# Fitting an antibody to ribosomal protein uL24

How does an antibody grip a surface where positive and negative charges lie among small cysteine, glycine, proline and valine residues? Burying a polar group costs it its water, while nonpolar contact demands a close fit. This is the problem posed by a site on bacterial large ribosomal subunit protein uL24. All structures and outcomes here are computed predictions, not laboratory measurements.

Target sequence: MELRTGDRVKVVSGKDRGKESRVAHVYPGKNKVIVEGVATAKRHTKPRGQTMQGGIVDKDMPIDASNVMIVCPSCGPTRIGHQFDMDGRKRRVCVRCGGDL

Starting antibody Fv: VH: DVQLQESGPSLVKPSQTLSLTCSVTGDSVRFGGWSWIRKFPGNRLEYMGYVNYKGDAYYNPSLKSRISITRDTSKNQYYLDLNSVTTEDTATYYCANVGLDYWGQGTLVTVSA VL: DIVLTQSPATLSVTPGNSVSLSCRASQSVDEYVHWYQQKSHESPRLLIKYASELESGIPSRFSGSGSGTDFTLSINSVETEDFGMYFCQQATNGLPTFGGGTKLEIK

Predicted complex (target, then binder):
Amino acid sequence: MELRTGDRVKVVSGKDRGKESRVAHVYPGKNKVIVEGVATAKRHTKPRGQTMQGGIVDKDMPIDASNVMIVCPSCGPTRIGHQFDMDGRKRRVCVRCGGDL
Amino acid sequence: DVQLQESGPSLVKPSQTLSLTCSVTGDSVRFGGWSWIRKFPGNRLEYMGYVNYKGDAYYNPSLKSRISITRDTSKNQYYLDLNSVTTEDTATYYCANVGLDYWGQGTLVTVSA
Amino acid sequence: DIVLTQSPATLSVTPGNSVSLSCRASQSVDEYVHWYQQKSHESPRLLIKYASELESGIPSRFSGSGSGTDFTLSINSVETEDFGMYFCQQATNGLPTFGGGTKLEIK
């Protein structure tokens, strides 16, 4: 999984295609992400106690990471490339301009 | 922290080549991408181009026949060459990373006979 | 080429008042507009990313809005250190381009 929490992404497939937001959560082993305001499902909550009414709440559901592209500050939606720094650590870079992602 | 500093001549004669150096500290020019921007006397900014981590350069179409952006990874520097300058190339020249969040201080280059 | 048109060219304001600066794109750039401040004899400073995201360390009196072709930088209660040039910049495809700038000056 190359995406990280906080990445700005654009949804490139599915019903939310064209939406842009931030990655709220990453599921590396499942190759899924939660993107804020994307794949929102309405859930009915049960009433609890005398003062709580049940209601409808929105939950953002996991989507496949392949359904989004990371957004480069310089290039817009792009693919993730890699470079290794002097310490041998892997850096995520925009494949187009080389800028940090 | 990344720091960039421009160096080169402050005066260039028409028809000559303007050559500038950007010295980078806090990161290696082998990584990322590195750009040149200029500001004209009327406060207009023009993005000139960049060189990426593969050494490939991409140029503003208005300059493509006159501009070269290169790098020397052993010196941790990258360069601007602008050929056949005229007085209209008088500007403050900045180096910056491609994310445009780290800028040099800028260097004024005057093109005058 | 995507042309960014900033208006007004000059905006005179008394400190303490609020202002809005306009940036219009010749075609849709989605939210890929960044805003920069440049004071006299200084390098440009990034203020706002992606039309509305405040850069770390920038005072909260700055805000941005817009998408598509119309973008606004707002400064609530202008302070004396805010005077200078403001540029919008697009980052959708090809090379970045800048707007012509708005000069914010004291009234």

Numbering is sequential along each chain. Binder residues are marked VH or VL, and unmarked residues belong to the target. Each trial is compared with the working design, the best so far.

## Trial 1

Q: VH Tyr53, in CDR-H2, rests against Gln83, Val93 and Gly98. What does VH Tyr53Asn do?

A: Predicted binding is about the same, and the edit is not kept. The amide hydrogen-bonds to Gln83, perhaps offsetting the loss of the Val93 contact and of the backbone bond from VH Gly32 to Gln83.

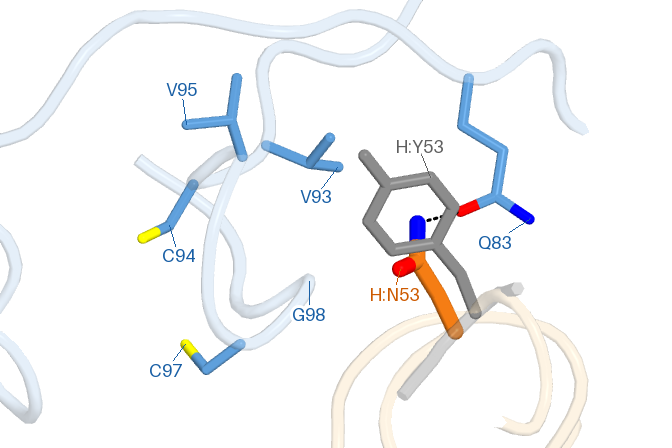
VH Tyr53Asn near Gln83, Val93 and Gly98, with the old side chain gray, the new one orange and target residues blue. The close-ups each come from a single predicted structure, whose polar contacts are dashed; only those that persist from model to model count as bonds in the text.

## Trial 2

Q: VH Arg30 bonds through its backbone to Gln83, while VL Thr92 grazes Cys75 and Gly76. How do VH Arg30Leu and VL Thr92Tyr fare together?

A: The variant is a poorer predicted binder. Its placement is uncertain, and neither edit can be blamed individually.

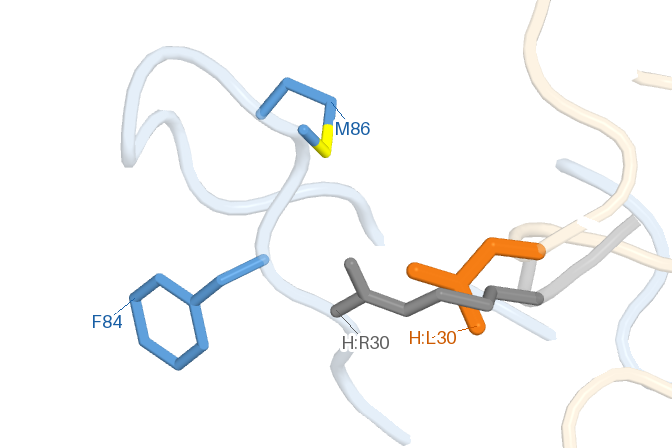
VH Arg30Leu near Phe84 and Met86.

## Trial 3

Q: VL Tyr32, in CDR-L1, hydrogen-bonds to Glu20 and lies across Glu20, Val71, Gly76 and Pro77. What follows from VL Tyr32Ile?

A: Predicted affinity increases, and this becomes the working design. Isoleucine touches Glu20 and Val71. Elsewhere, VL Glu31 gains a salt bridge to Arg8, VH Ser28 meets Met86, and VH Lys54 bonds to the Val95 backbone. A compact nonpolar side chain may let both chains settle differently.

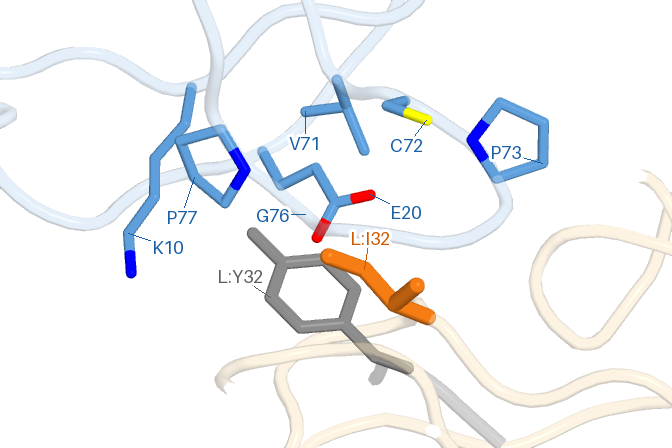
VL Tyr32Ile near Glu20, Val71, Gly76 and Pro77.

## Trial 4

Q: With VL Ile32 in place, VH Tyr53 still touches Gln83, Val93 and Gly98. What does VH Tyr53Asn do now?

A: Predicted binding is much weaker, with no reliable binding geometry. The edit was neutral earlier, so its effect apparently depends on the rest of the interface.

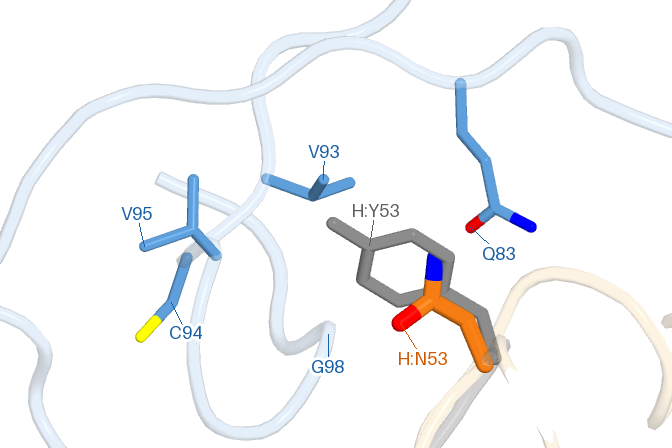
VH Tyr53Asn laid onto the earlier pose, near Gln83, Val93 and Gly98.

## Trial 5

Q: VH Asn52, in CDR-H2, hydrogen-bonds to the Arg96 backbone and touches Cys97. What about VH Asn52Met?

A: The edit is predicted to destabilize the complex greatly, leaving no dependable model. Methionine is longer and lacks the amide, so it probably cannot satisfy that backbone.

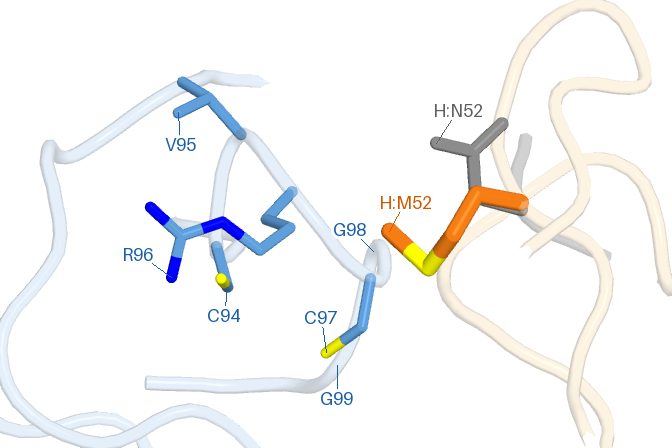
VH Asn52Met laid onto the earlier pose, near Arg96 and Cys97.

## Trial 6

Q: VL Tyr50, in CDR-L2, covers Arg8, Val71 and Pro73 and bonds to the Val71 backbone. How does VL Tyr50Gln compare?

A: It is far inferior by the score, and its pose is unresolved. A flexible polar side chain may be a poor cover for this partly nonpolar patch.

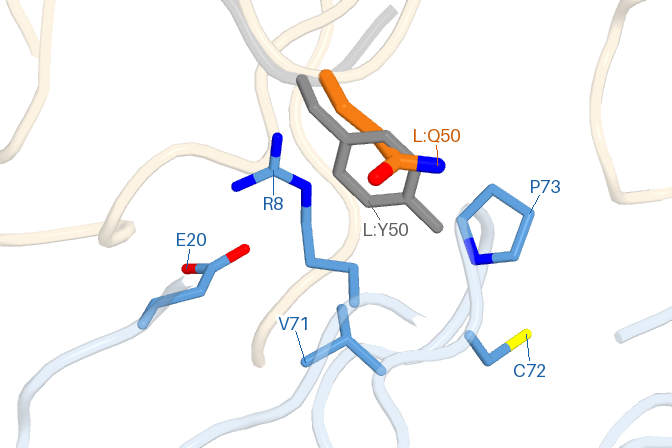
VL Tyr50Gln laid onto the earlier pose, near Arg8, Val71 and Pro73.

## Trial 7

Q: VH Tyr53 contacts Gln83, Val93 and Gly98, and VL Tyr50 contacts Arg8, Val71 and Pro73. What if VH Tyr53Asn is paired with VL Tyr50Gly?

A: Predicted affinity decreases sharply, and no trustworthy pose emerges. Glycine offers no side chain for packing, but VH Tyr53Asn alone already fares badly here, so glycine's share is unknown.

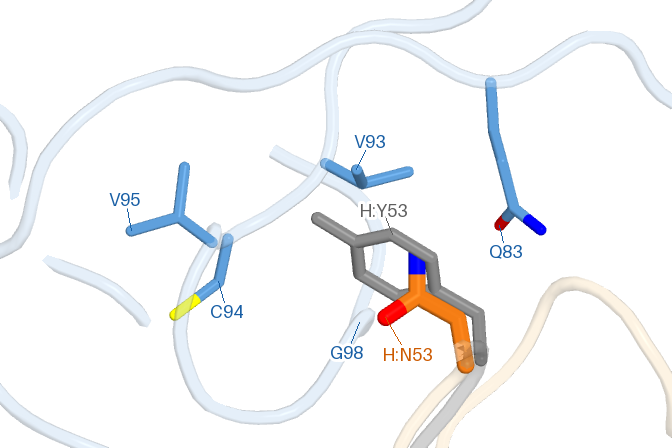
VH Tyr53Asn laid onto the earlier pose, near Gln83, Val93 and Gly98.

## Trial 8

Q: VH Asn52 holds the Arg96 backbone and sits against Cys97. How does VH Asn52Val fare?

A: This is a much poorer predicted binder, with an uncertain placement. Valine is near asparagine in size but, like methionine, lacks its amide, suggesting that the hydrogen bond matters.

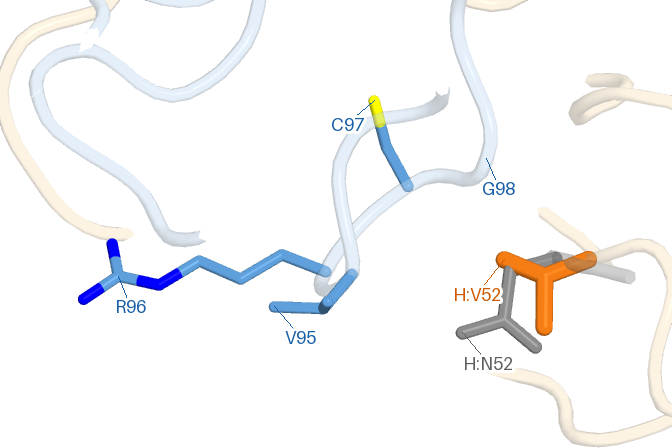
VH Asn52Val near Arg96 and Cys97.

## Trial 9

Q: VH Gly32, in CDR-H1, makes a backbone hydrogen bond to Gln83. What happens with VH Gly32Phe?

A: Predicted binding is far weaker, and the model finds no convincing fit. A ring probably lacks room where the backbone approaches so closely, or the loop may need glycine's flexibility.

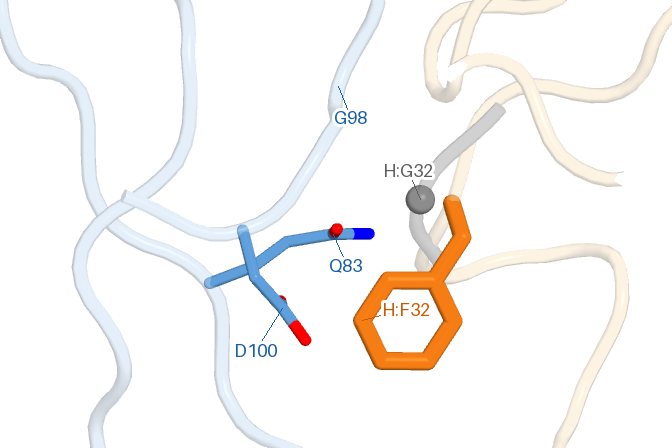
VH Gly32Phe laid onto the earlier pose, near Gln83, Gly98 and Asp100.

## Trial 10

Q: VL Ile32 leans on Glu20 and Val71. What is the effect of VL Ile32Glu?

A: Predicted affinity falls steeply, without a reliable pose. A carboxylate would likely repel Glu20 and lose water beside Val71, whereas tyrosine and isoleucine both offer uncharged packing.

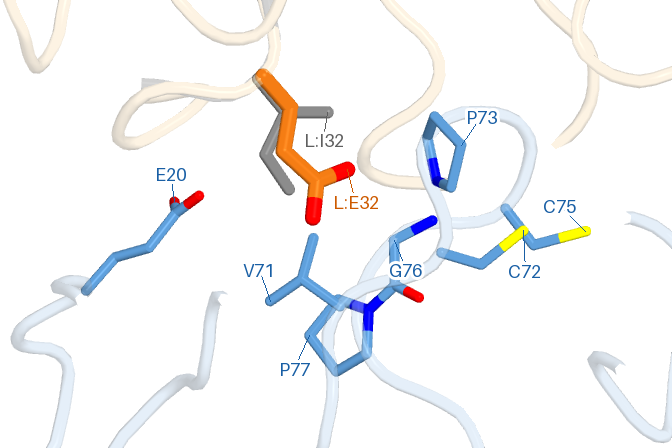
VL Ile32Glu laid onto the earlier pose, near Glu20 and Val71.

## Trial 11

Q: VH Gly99, in CDR-H3, only brushes Ser74. What does VH Gly99His do?

A: The edit is predicted to stabilize the complex and joins the working design. Histidine lies against the target's Pro73 and Gly99 and hydrogen-bonds to Ser74 and the Asp100 backbone. It seems to fill empty space while satisfying polar groups, although the VH Ser28 and VH Lys54 contacts disappear.

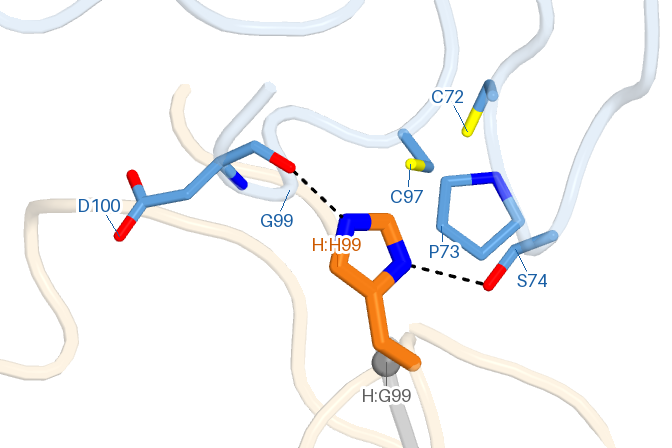
VH Gly99His near the target's Pro73, Ser74, Gly99 and Asp100.

## Trial 12

Q: VH Tyr53 now touches Gln83, Cys97 and Gly98 and bonds to the Val95 backbone. How does VH Tyr53Ser compare?

A: The variant is far inferior by the score. Serine scarcely reaches Gln83, Cys97 or Gly98, and VH Arg30 loses its bond to Gln83. VL contacts with Pro73 and Val71 also loosen. Serine is probably too short to support this region.

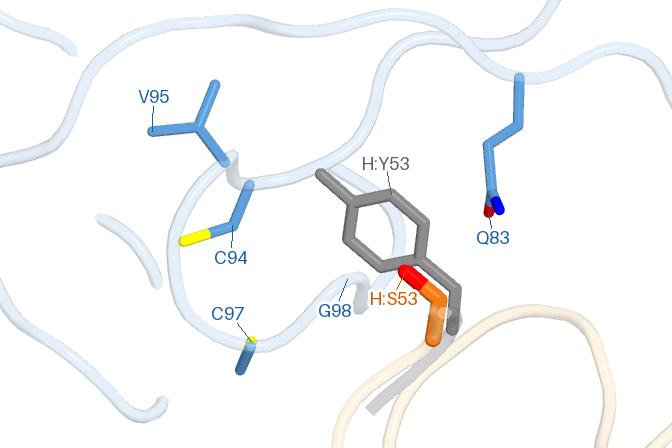
VH Tyr53Ser near Gln83, Val95, Cys97 and Gly98.

## Trial 13

Q: VL Glu31, in CDR-L1, forms a salt bridge with Arg8 but sits close to Glu20. What follows from VL Glu31Ser?

A: Predicted binding is stronger, and the edit is carried forward. The new residue bonds through its backbone to Glu20. Relief from like-charge repulsion plausibly outweighs the lost salt bridge.

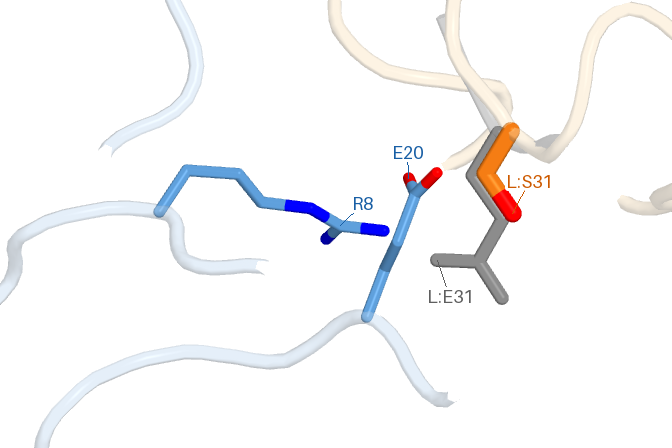
VL Glu31Ser near Arg8 and Glu20.

## Trial 14

Q: VH Val98, in CDR-H3, contacts Cys97 and bonds through its backbone to Ser74. What about VH Val98Leu?

A: Predicted affinity decreases greatly. Leucine still touches Cys97, but the Ser74 bond goes. VH Tyr50 and VH Asn52 both lose Cys97, and VH Asn52 loses its Arg96 bond. The longer side chain probably pushes this target loop away.

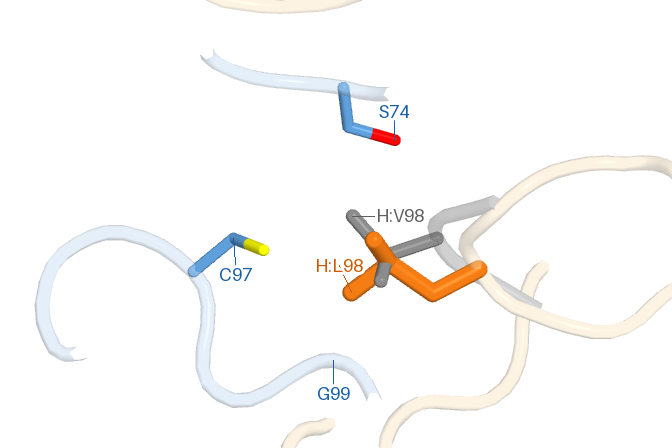
VH Val98Leu near the target's Ser74, Cys97 and Gly99.

## Trial 15

Q: VH Tyr53 touches Gln83, Cys97 and Gly98, and VL Tyr50 covers Arg8, Val71 and Pro73. They bond to the Val95 and Val71 backbones, respectively. How do VH Tyr53Asn and VL Tyr50Leu fare together?

A: The pair gives a better predicted binder, which becomes the working design. VH Asn53 hydrogen-bonds to Gln83 and touches Gly98. VL Leu50 rests on Arg8 and bonds to it through the backbone. VL His34 regains packing against Pro73, while VL Ala91 loses its bond to Gly76.

Leucine may preserve nonpolar packing that glutamine and glycine could not. However, the background has changed since those trials, and neither edit is tested alone on it, so the credit cannot be divided.

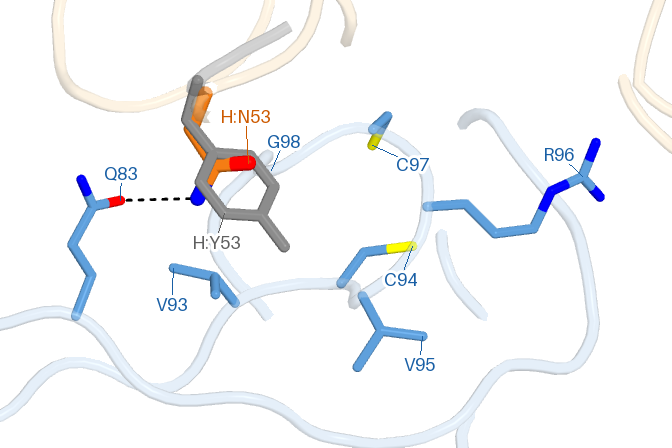
VH Tyr53Asn near Gln83, Val95, Cys97 and Gly98.

## Trial 16

Q: VH His99 touches the target's Pro73 and Gly99 and bonds to Ser74 and the Asp100 backbone. What does VH His99Asn do?

A: Predicted binding is weaker, so histidine stays. Asparagine keeps the hydrogen bonds and the Pro73 contact but misses the target's Gly99, suggesting that the ring's packing adds to the polar contacts.

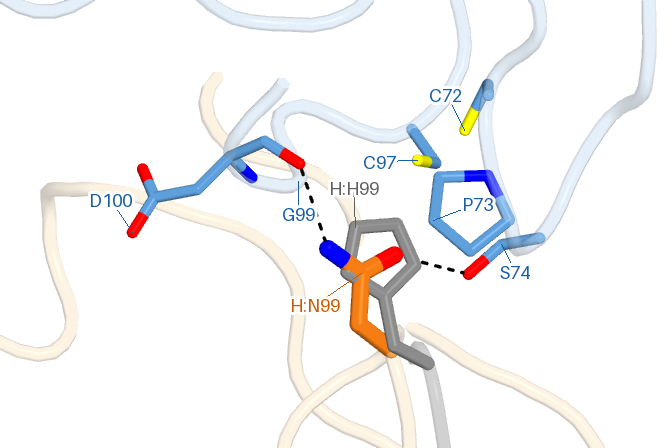
VH His99Asn near the target's Pro73, Ser74, Gly99 and Asp100.

## What this target wants

The best design comes from trial 15 and carries VH Tyr53Asn, VH Gly99His, VL Glu31Ser, VL Tyr32Ile and VL Tyr50Leu. Its predicted binding is far stronger than the starting design's, and its interface is modelled with confidence.

Final design: VH: DVQLQESGPSLVKPSQTLSLTCSVTGDSVRFGGWSWIRKFPGNRLEYMGYVNNKGDAYYNPSLKSRISITRDTSKNQYYLDLNSVTTEDTATYYCANVHLDYWGQGTLVTVSA VL: DIVLTQSPATLSVTPGNSVSLSCRASQSVDSIVHWYQQKSHESPRLLIKLASELESGIPSRFSGSGSGTDFTLSINSVETEDFGMYFCQQATNGLPTFGGGTKLEIK

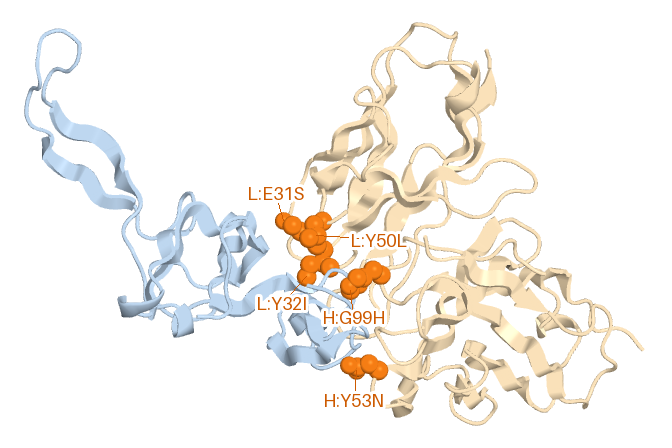
The whole final complex, with the target pale blue, the binder pale orange and side chains that differ from the start as orange spheres.

Around the target's Ser74 and its Arg96 to Asp100 loop, the predictions favor a close fit with hydrogen bonds to exposed backbone. That means an amide at VH 52, a compact valine at VH 98, a polar ring at VH 99 and glycine at VH 32. VH 53 depends on context: tyrosine serves in several backgrounds, while asparagine is part of a gain only alongside VL Leu50.

Across Arg8, Glu20 and Val71, they favor a small neutral residue at VL 31, an aliphatic one at VL 32, and nonpolar bulk at VL 50. Salt bridges from VL Asp30 to Lys10 and from VL Glu53 to Arg8 and Arg22 persist, though no trial tests them.

The predictions disfavor acids at VL 31 and VL 32 beside Glu20, nonpolar replacements for VH Asn52, extra bulk at VH 32 or VH 98, serine at VH 53 and glutamine at VL 50.